# Substitutions in a minibinder against an SCP2 domain-containing protein

The target was an SCP2 domain-containing protein from Pseudomonadota.

Target sequence: MTLPLETLKERAAGDALLARFALDFDCALLIGDGDTDWLVRITRGEVVQVTKGPFIMPKTDLRLRAASDTWSKFLAPVPPPGYHDLLALRRFRRIQIEGDIQLMSAYLFYLKRLFALLRA

Starting binder sequence: SQLAFFREMFRGGLKNARLLSKRKNFTPADYRVLELMKREARRDFERAVRDDRRRRRGGGDDDDDEEEEQ

Modelled complex:
Amino acid sequence: MTLPLETLKERAAGDALLARFALDFDCALLIGDGDTDWLVRITRGEVVQVTKGPFIMPKTDLRLRAASDTWSKFLAPVPPPGYHDLLALRRFRRIQIEGDIQLMSAYLFYLKRLFALLRA
Amino acid sequence: SQLAFFREMFRGGLKNARLLSKRKNFTPADYRVLELMKREARRDFERAVRDDRRRRRGGGDDDDDEEEEQ
Repeated sequence: MTLPLETLKERAAGDALLARFALDFDCALLIGDGDTDWLVRITRGEVVQVTKGPFIMPKTDLRLRAASDTWSKFLAPVPPPGYHDLLALRRFRRIQIEGDIQLMSAYLFYLKRLFALLRA
Repeated sequence: SQLAFFREMFRGGLKNARLLSKRKNFTPADYRVLELMKREARRDFERAVRDDRRRRRGGGDDDDDEEEEQ
């Protein structure tokens, strides 16, 4: 199973925990699922657009890229050791994270909840 | 590098905690979650420091896992 990003905007719109961590988060977030890129636009904490690639030189703030197999394990109901958390993925070099790292840190709970919504 | 990444995450987490603590609608439950996040980020950074030291020592003779702070 790959990331079900086509449904992310709908899932996020009704989530109370995501709204709690939203603050004024603005982010053009690129998510790479194997060879497929997705662009998630977040404006003032709301997911306003999700677009499937390919893209030519997209303007992004943060880029999270992993193999489809990595995302499948991450989304499993009981992830294997080291696949439950984005930072565990990073520690074991299973995800490439580029861009504004301080922005990622500031909104880490938002991002963790966003990916958790994909798991449900 | 791994160390640089986790250093930035820890520093950003501290900055975020300071900014969020100033918001009027921030509840005690929100504050508790934020404190747990700061603790996790610190632990991750300290683990990255230990991992880096093992690699510098030529690796291979240290097979114990990193110790985590409580």

All structures and outcomes here were predicted by computer, and none was measured.

## 1. Q2R/L19R

The Q2R/L19R variant was predicted to bind more strongly than the starting design. In the binder's first helix, L19 had made no lasting contact, whereas R19 formed a salt bridge with target D24. Near the N-terminus, R2 gave up the glutamine's contacts with target R90 and R93 and lay against target R91, despite their like charges.

The binder also shifted: its F10 gained packing against target F109, while its F5 left target L87, I97 and I101. The salt bridge may have helped, but neither substitution was tested alone. Both were carried forward.

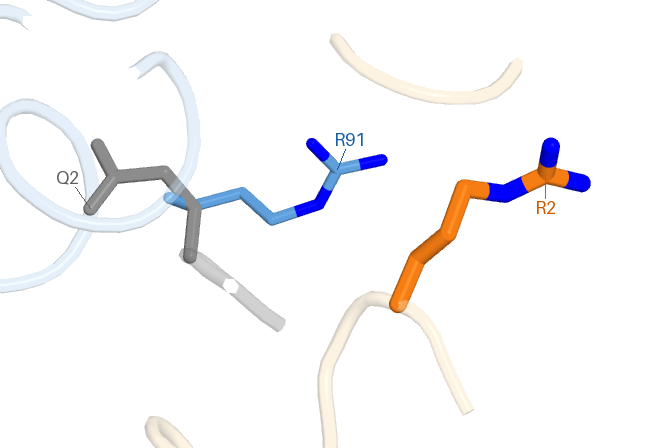
Q2R beside target R91, with the old binder laid onto the new pose and the old side chain in gray, the new in orange and the target in blue. The close-ups each come from a single predicted structure, whose polar contacts are dashed; some don't hold up in repeat predictions, and the text doesn't count them.

## 2. E8K/G12M/N16E

In the computational screen, E8K/G12M/N16E was predicted to weaken binding greatly, and it was dropped. All three positions lay in the first helix. E8 and G12 had only grazed the target around S105, while N16 had hydrogen-bonded to the backbone of target A106. The variant could not be placed reliably, but glutamate cannot donate a side-chain hydrogen bond, and methionine may have needed more room than the glycine site offered.

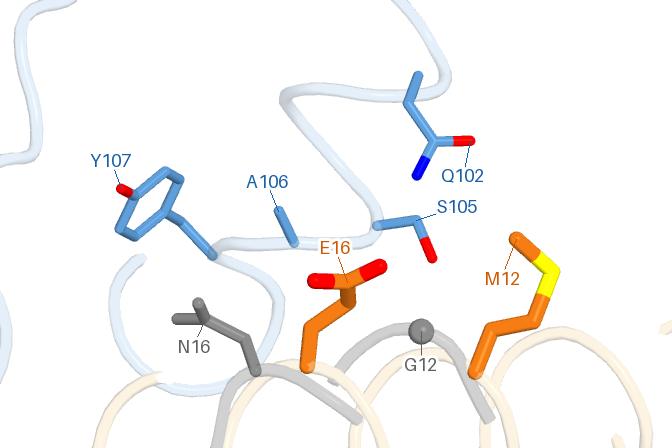
N16E and G12M with target Q102, S105, A106 and Y107.

## 3. M9Y/D52Y

M9Y/D52Y was modelled as a far worse binder than the best design so far and was discarded. M9 had nestled against target L87, M104 and S105, and D52, in the second helix, had formed a salt bridge with target R91. No dependable pose emerged. A rigid, bulky tyrosine may have fitted poorly where flexible methionine had been, and the other tyrosine removed the charge needed for the bridge.

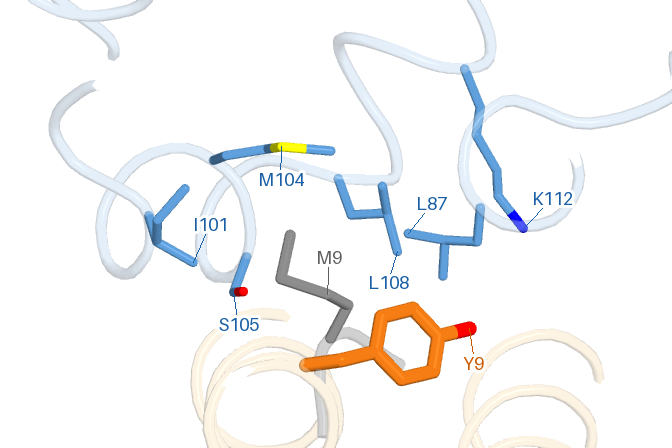
M9Y among target L87, I101, M104, S105, L108 and K112.

## 4. M9S/N16F

In the M9S/N16F variant, the computed interaction was much weaker than in the best design so far, which stayed unchanged. The new contacts were uncertain. Serine was probably too small and polar to replace methionine against target L87 and M104, and a phenylalanine side chain could not hydrogen-bond to target A106. Either loss could have mattered.

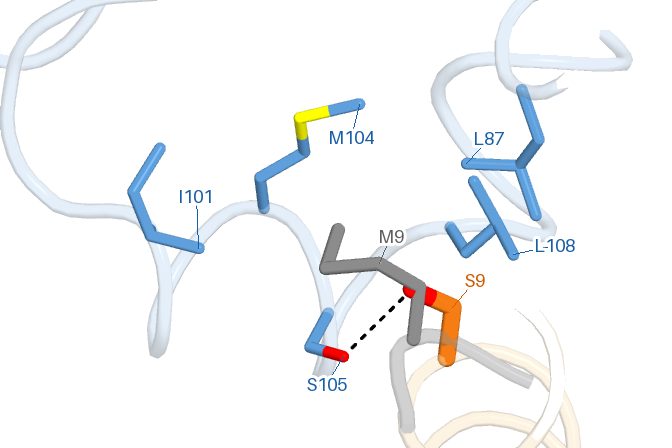
M9S among target L87, I101, M104, S105 and L108.

## 5. A17Y/V33I

When A17Y/V33I was introduced, predicted binding declined, and neither substitution was kept. Binder A17 had just brushed target F109, while V33, in the second helix, had rested against target L17 and F21. Both replacements added bulk near hydrophobic surface, so crowding was plausible, although there was no trustworthy pose to confirm it.

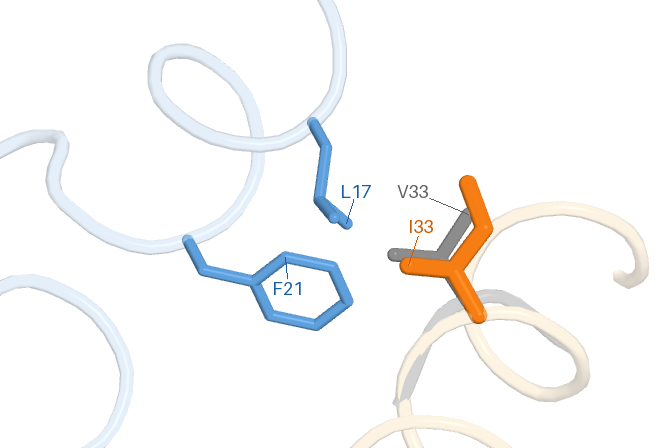
V33I beside target L17 and F21.

## 6. G12A/D52S

The G12A/D52S variant was expected to bind less strongly and was set aside. Alanine added a methyl group near target S105 and A106, and serine removed the charge that had paired with target R91. The variant's placement was unclear, leaving crowding and the lost salt bridge as possible causes.

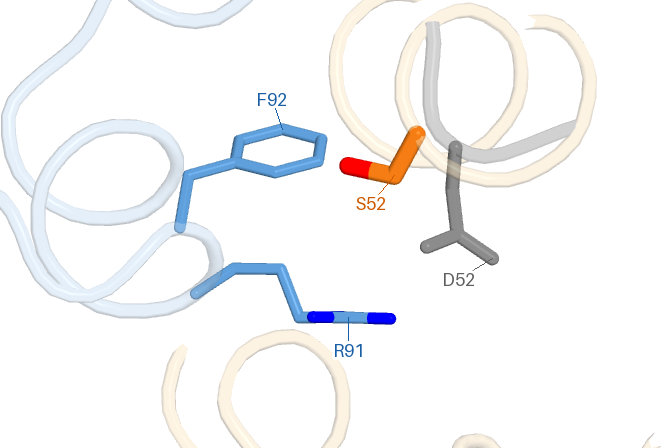
D52S near target R91 and F92, with the variant laid onto the earlier design's pose.

## 7. R2H/N16V

The screen predicted that R2H/N16V would weaken binding, so it was not retained. Binder R2 had lain against target R91 and hydrogen-bonded to it through its own backbone. Without a reliable pose, it was unclear whether histidine did the same. Valine had no polar group to take over asparagine's bond to target A106, which may have contributed.

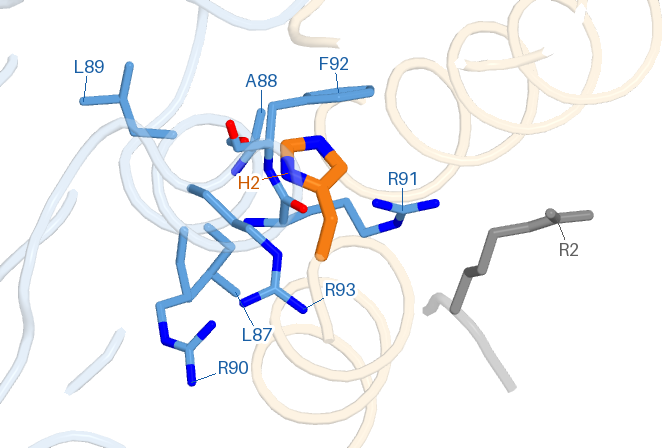
R2H with target residues L87 through R93, with the variant laid onto the earlier design's pose.

## 8. R2K/V33E

R2K/V33E was a worse predicted binder than the best design so far and was also dropped. Lysine preserved the positive charge near target R91, whereas glutamate put a charge where valine had met target L17 and F21. Burying a carboxylate against nonpolar side chains is costly, making V33E the likelier cause, but the variant had no dependable pose.

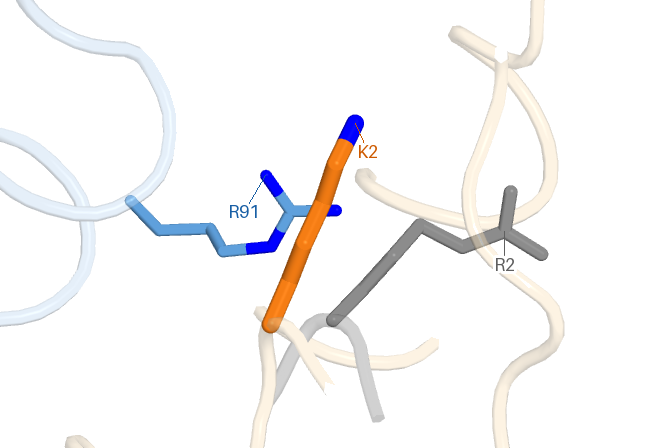
R2K beside target R91.

## 9. R2N/F6L/D30S

With R2N/F6L/D30S, the modelled association was weaker, and the best design so far stood. Binder R2 had contacted target R91, F6 had leaned on target L87, and D30, in the second helix, had formed a salt bridge with target R20. All three side chains became smaller, but the complex was too uncertain to show which change mattered.

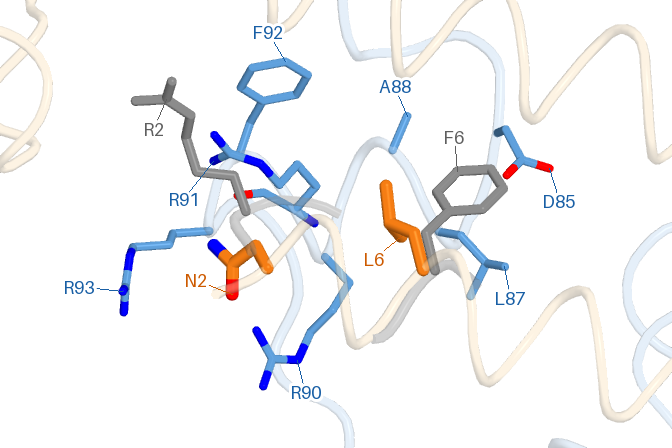
R2N and F6L near target L87, R90 and R91, with the variant laid onto the earlier design's pose.

## 10. D30G/D52H

Introducing D30G/D52H made predicted binding fall sharply, and the pair was rejected. It removed the acidic partners of both target R20 and target R91, and glycine may also have loosened the second helix. These remained inferences, because no convincing pose was found.

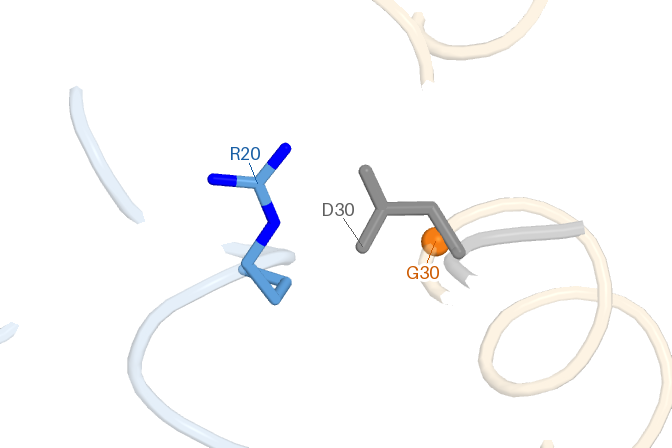
D30G beside target R20, with the variant laid onto the earlier design's pose.

## 11. F6P/E8Q/N16T

The F6P/E8Q/N16T variant was predicted to bind far more strongly and became the best design so far. Where E8 had only grazed target S105, Q8 hydrogen-bonded to it through its backbone. T16 kept the bond to the backbone of target A106, consistent with a hydroxyl standing in for asparagine's amide. P6 lost most of phenylalanine's contact with target L87.

Elsewhere, binder M9 gained packing against target L108, and binder R2 lost both its hydrogen bond and its like-charge contact with target R91. Proline may have rearranged the start of the helix, but no single substitution could be credited.

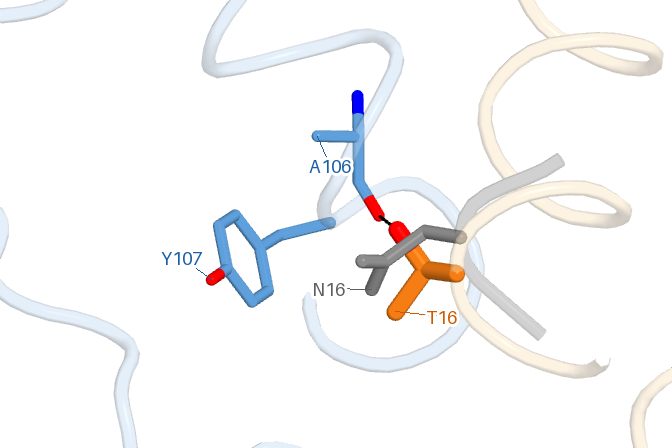
N16T beside target A106 and Y107.

## 12. F10M/R47P

In the screen, F10M/R47P was predicted to weaken binding severely and was not kept. Binder F10 had packed against target F109, whereas M10 only skimmed target L108. In the second helix, P47 lost the arginine's contact with target H84. New contacts elsewhere, including binder A17 against target F109, apparently could not make up for a lost aromatic pairing, the strain of a proline within a helix, or both.

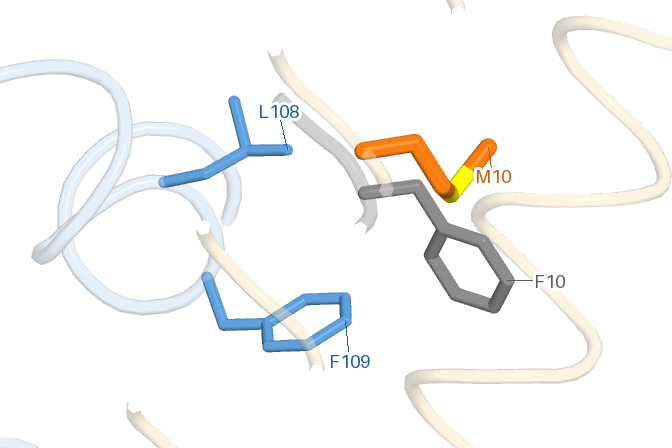
F10M beside target L108 and F109.

## 13. D44Q/R47L

D44Q/R47L was modelled as a better binder than the best design so far, and both substitutions were carried forward. D44 had formed a salt bridge with target K112 but had also sat beside the negative charge of target D85. Neutral Q44 instead packed against target L87 and A88 and hydrogen-bonded to target R91. L47 exchanged the arginine's contact with target H84 for packing against R91, whose long side chain offers nonpolar surface.

Binder F5 also gained contacts with target I97 and M104, while binder G13 lost a backbone hydrogen bond to target S105. Less repulsion and better packing probably outweighed the losses.

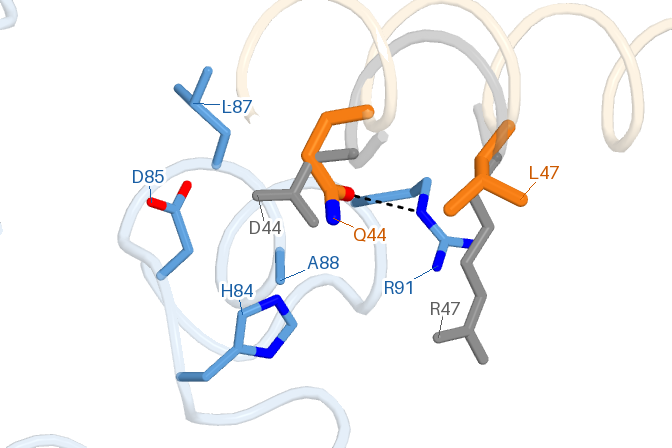
D44Q and R47L with target H84, D85, L87, A88 and R91, with the old binder laid onto the new pose.

## 14. G12A/L47R

In the G12A/L47R variant, the computed interaction was far weaker, so G12 and L47 stayed. No reliable pose was obtained. Arginine replaced the leucine lying against target R91 and may have been repelled there. However, every variant that enlarged binder G12, close to target S105, had fared worse, so the alanine could also have been responsible.

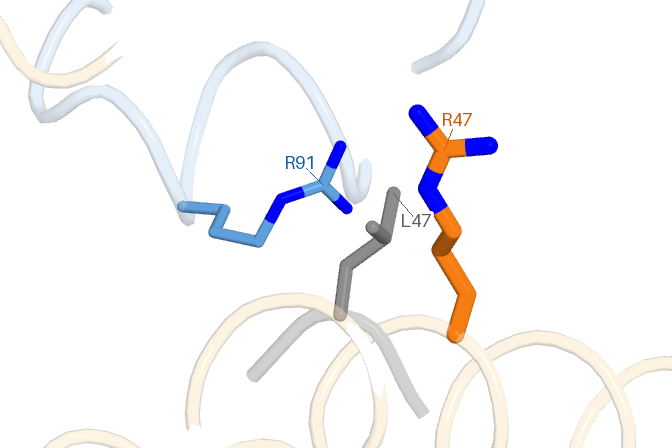
L47R beside target R91.

## 15. F5Q/Q8E

When F5Q/Q8E was introduced, predicted binding dropped steeply, and the variant was discarded. F5 had sat among target L87, R90, I97, I101 and M104, whereas Q5 only touched I101 and hydrogen-bonded to the backbone of I97. E8 rested against target I101 and Q102 but lacked glutamine's hydrogen bonds to target Q102 and S105.

The binder shifted, and its M9 lost packing against target M104, S105 and L108. This suggested that the largely hydrophobic patch needed a large nonpolar partner, though the lost hydrogen bonds may have counted too.

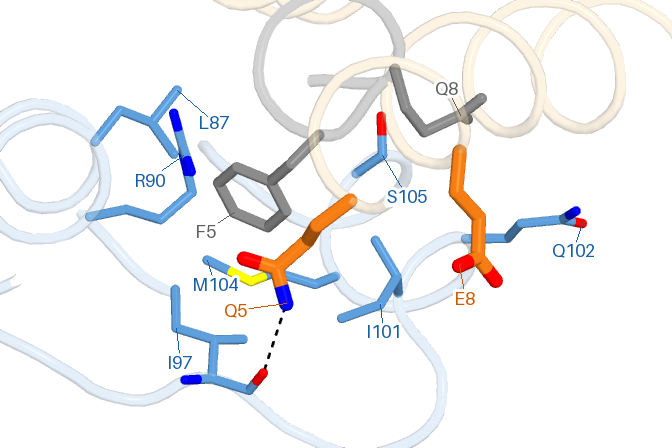
F5Q and Q8E with target L87, R90, I97, I101, Q102, M104 and S105.

## 16. P6H/G13S/D30A

The P6H/G13S/D30A variant was expected to bind about as strongly as the best design so far and did not replace it. Unlike P6, which by then had no stable contact, H6 reached target R90 and R91 and hydrogen-bonded to the backbone of target L87. S13 met target F109 more fully than glycine had. A30, however, lost the salt bridge with target R20 and most of the packing against target L17 and R20. Gains and losses may have cancelled.

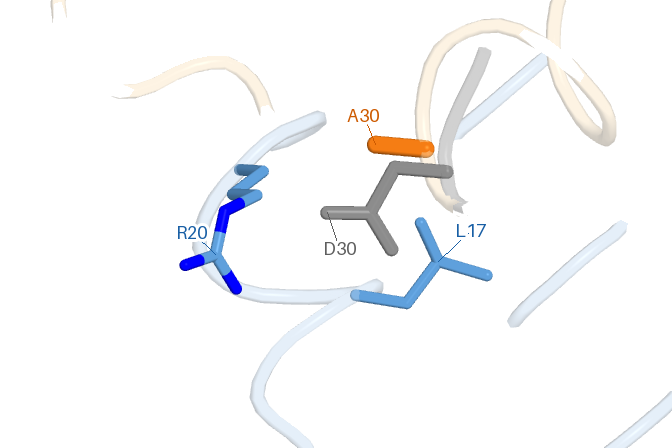
D30A beside target L17 and R20.

## 17. T16S/A41P

The screen predicted weaker binding for T16S/A41P, and it was left behind. S16 kept the hydrogen bond to target A106 but, lacking threonine's methyl group, lost its packing against target A106 and F109. P41 made fuller contact with target L87 and L108 than alanine had, yet binder M37 lost contact with target R113 and binder Q44 lost its bond to target R91. Proline may have distorted the second helix between them.

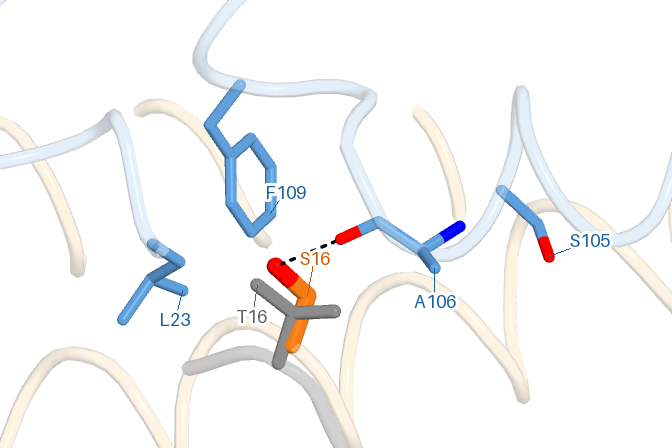
T16S with target L23, S105, A106 and F109.

## 18. Q8E/N25G/D51N

Q8E/N25G/D51N was a far worse predicted binder than the best design so far and was rejected. Q8 had hydrogen-bonded to target Q102 and S105, N25 in the loop between the helices had held target R20, and D51 had formed a salt bridge with target R91. The variant could not be placed with confidence. Both variants containing Q8E did badly, which hinted at a preference for glutamine without isolating it.

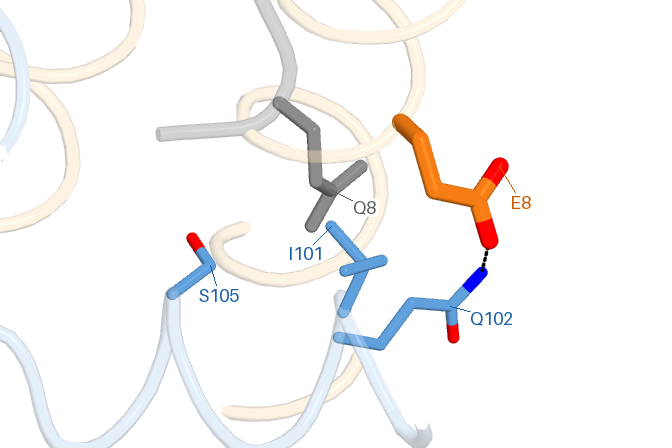
Q8E beside target I101, Q102 and S105.

## 19. E40G/E68N

With E40G/E68N, the modelled association was weaker, and neither substitution was adopted. E40 had hydrogen-bonded to target H84 and lain against target D85 despite their like charges, whereas G40 only brushed target K112. In the binder's tail, N68 lost a marginal contact with target R90. Binder N25 and D30 also stopped packing against target R20. Lost contacts and a more flexible helix probably outweighed any relief from repulsion.

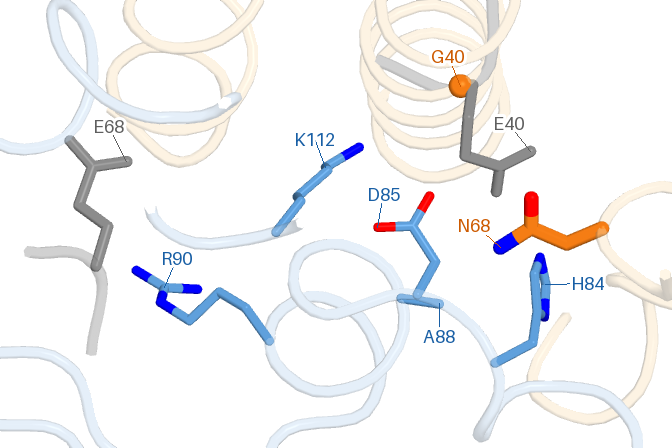
E40G and E68N with target H84, D85, A88, R90 and K112.

## The final design and what the target favored

The best design overall was variant 13, which carried Q2R/F6P/E8Q/N16T/L19R/D44Q/R47L. It was predicted to bind far better than the starting design, and its interface was modelled with confidence.

Final binder sequence: SRLAFPRQMFRGGLKTARRLSKRKNFTPADYRVLELMKREARRQFELAVRDDRRRRRGGGDDDDDEEEEQ

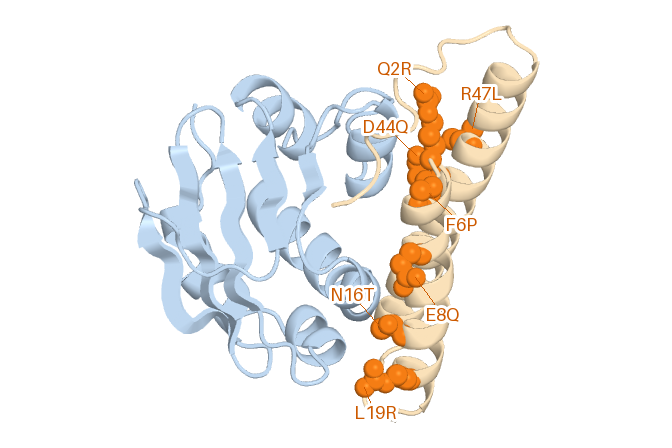
The whole final complex, with the target in pale blue, the binder in pale orange and the side chains that differ from the start as orange spheres.

Substitutions always came in groups, so preferences at single positions were inferred. The predictions favored large nonpolar side chains at binder F5 and M9, covering target L87, I97, I101, M104 and L108. Binder L20, F26, V33, L34 and M37 covered more hydrophobic surface around target L17, F21, L23 and F109.

Around this packing, they favored neutral hydrogen-bonding residues on the binder: Q8 for target Q102 and S105, T16 for the backbone of target A106, and Q44 for target R91, with nonpolar L47 alongside. Acidic binder D30 and D51 paired with target R20 and R91, although one variant lost D30 at no net cost.

The predictions argued against polar replacements at binder positions 5, 9 and 33, a charge at 8, enlarging G12 and returning arginine to 47. They also disfavored variants that put glycine or proline into the second helix, even though proline was accepted early in the first.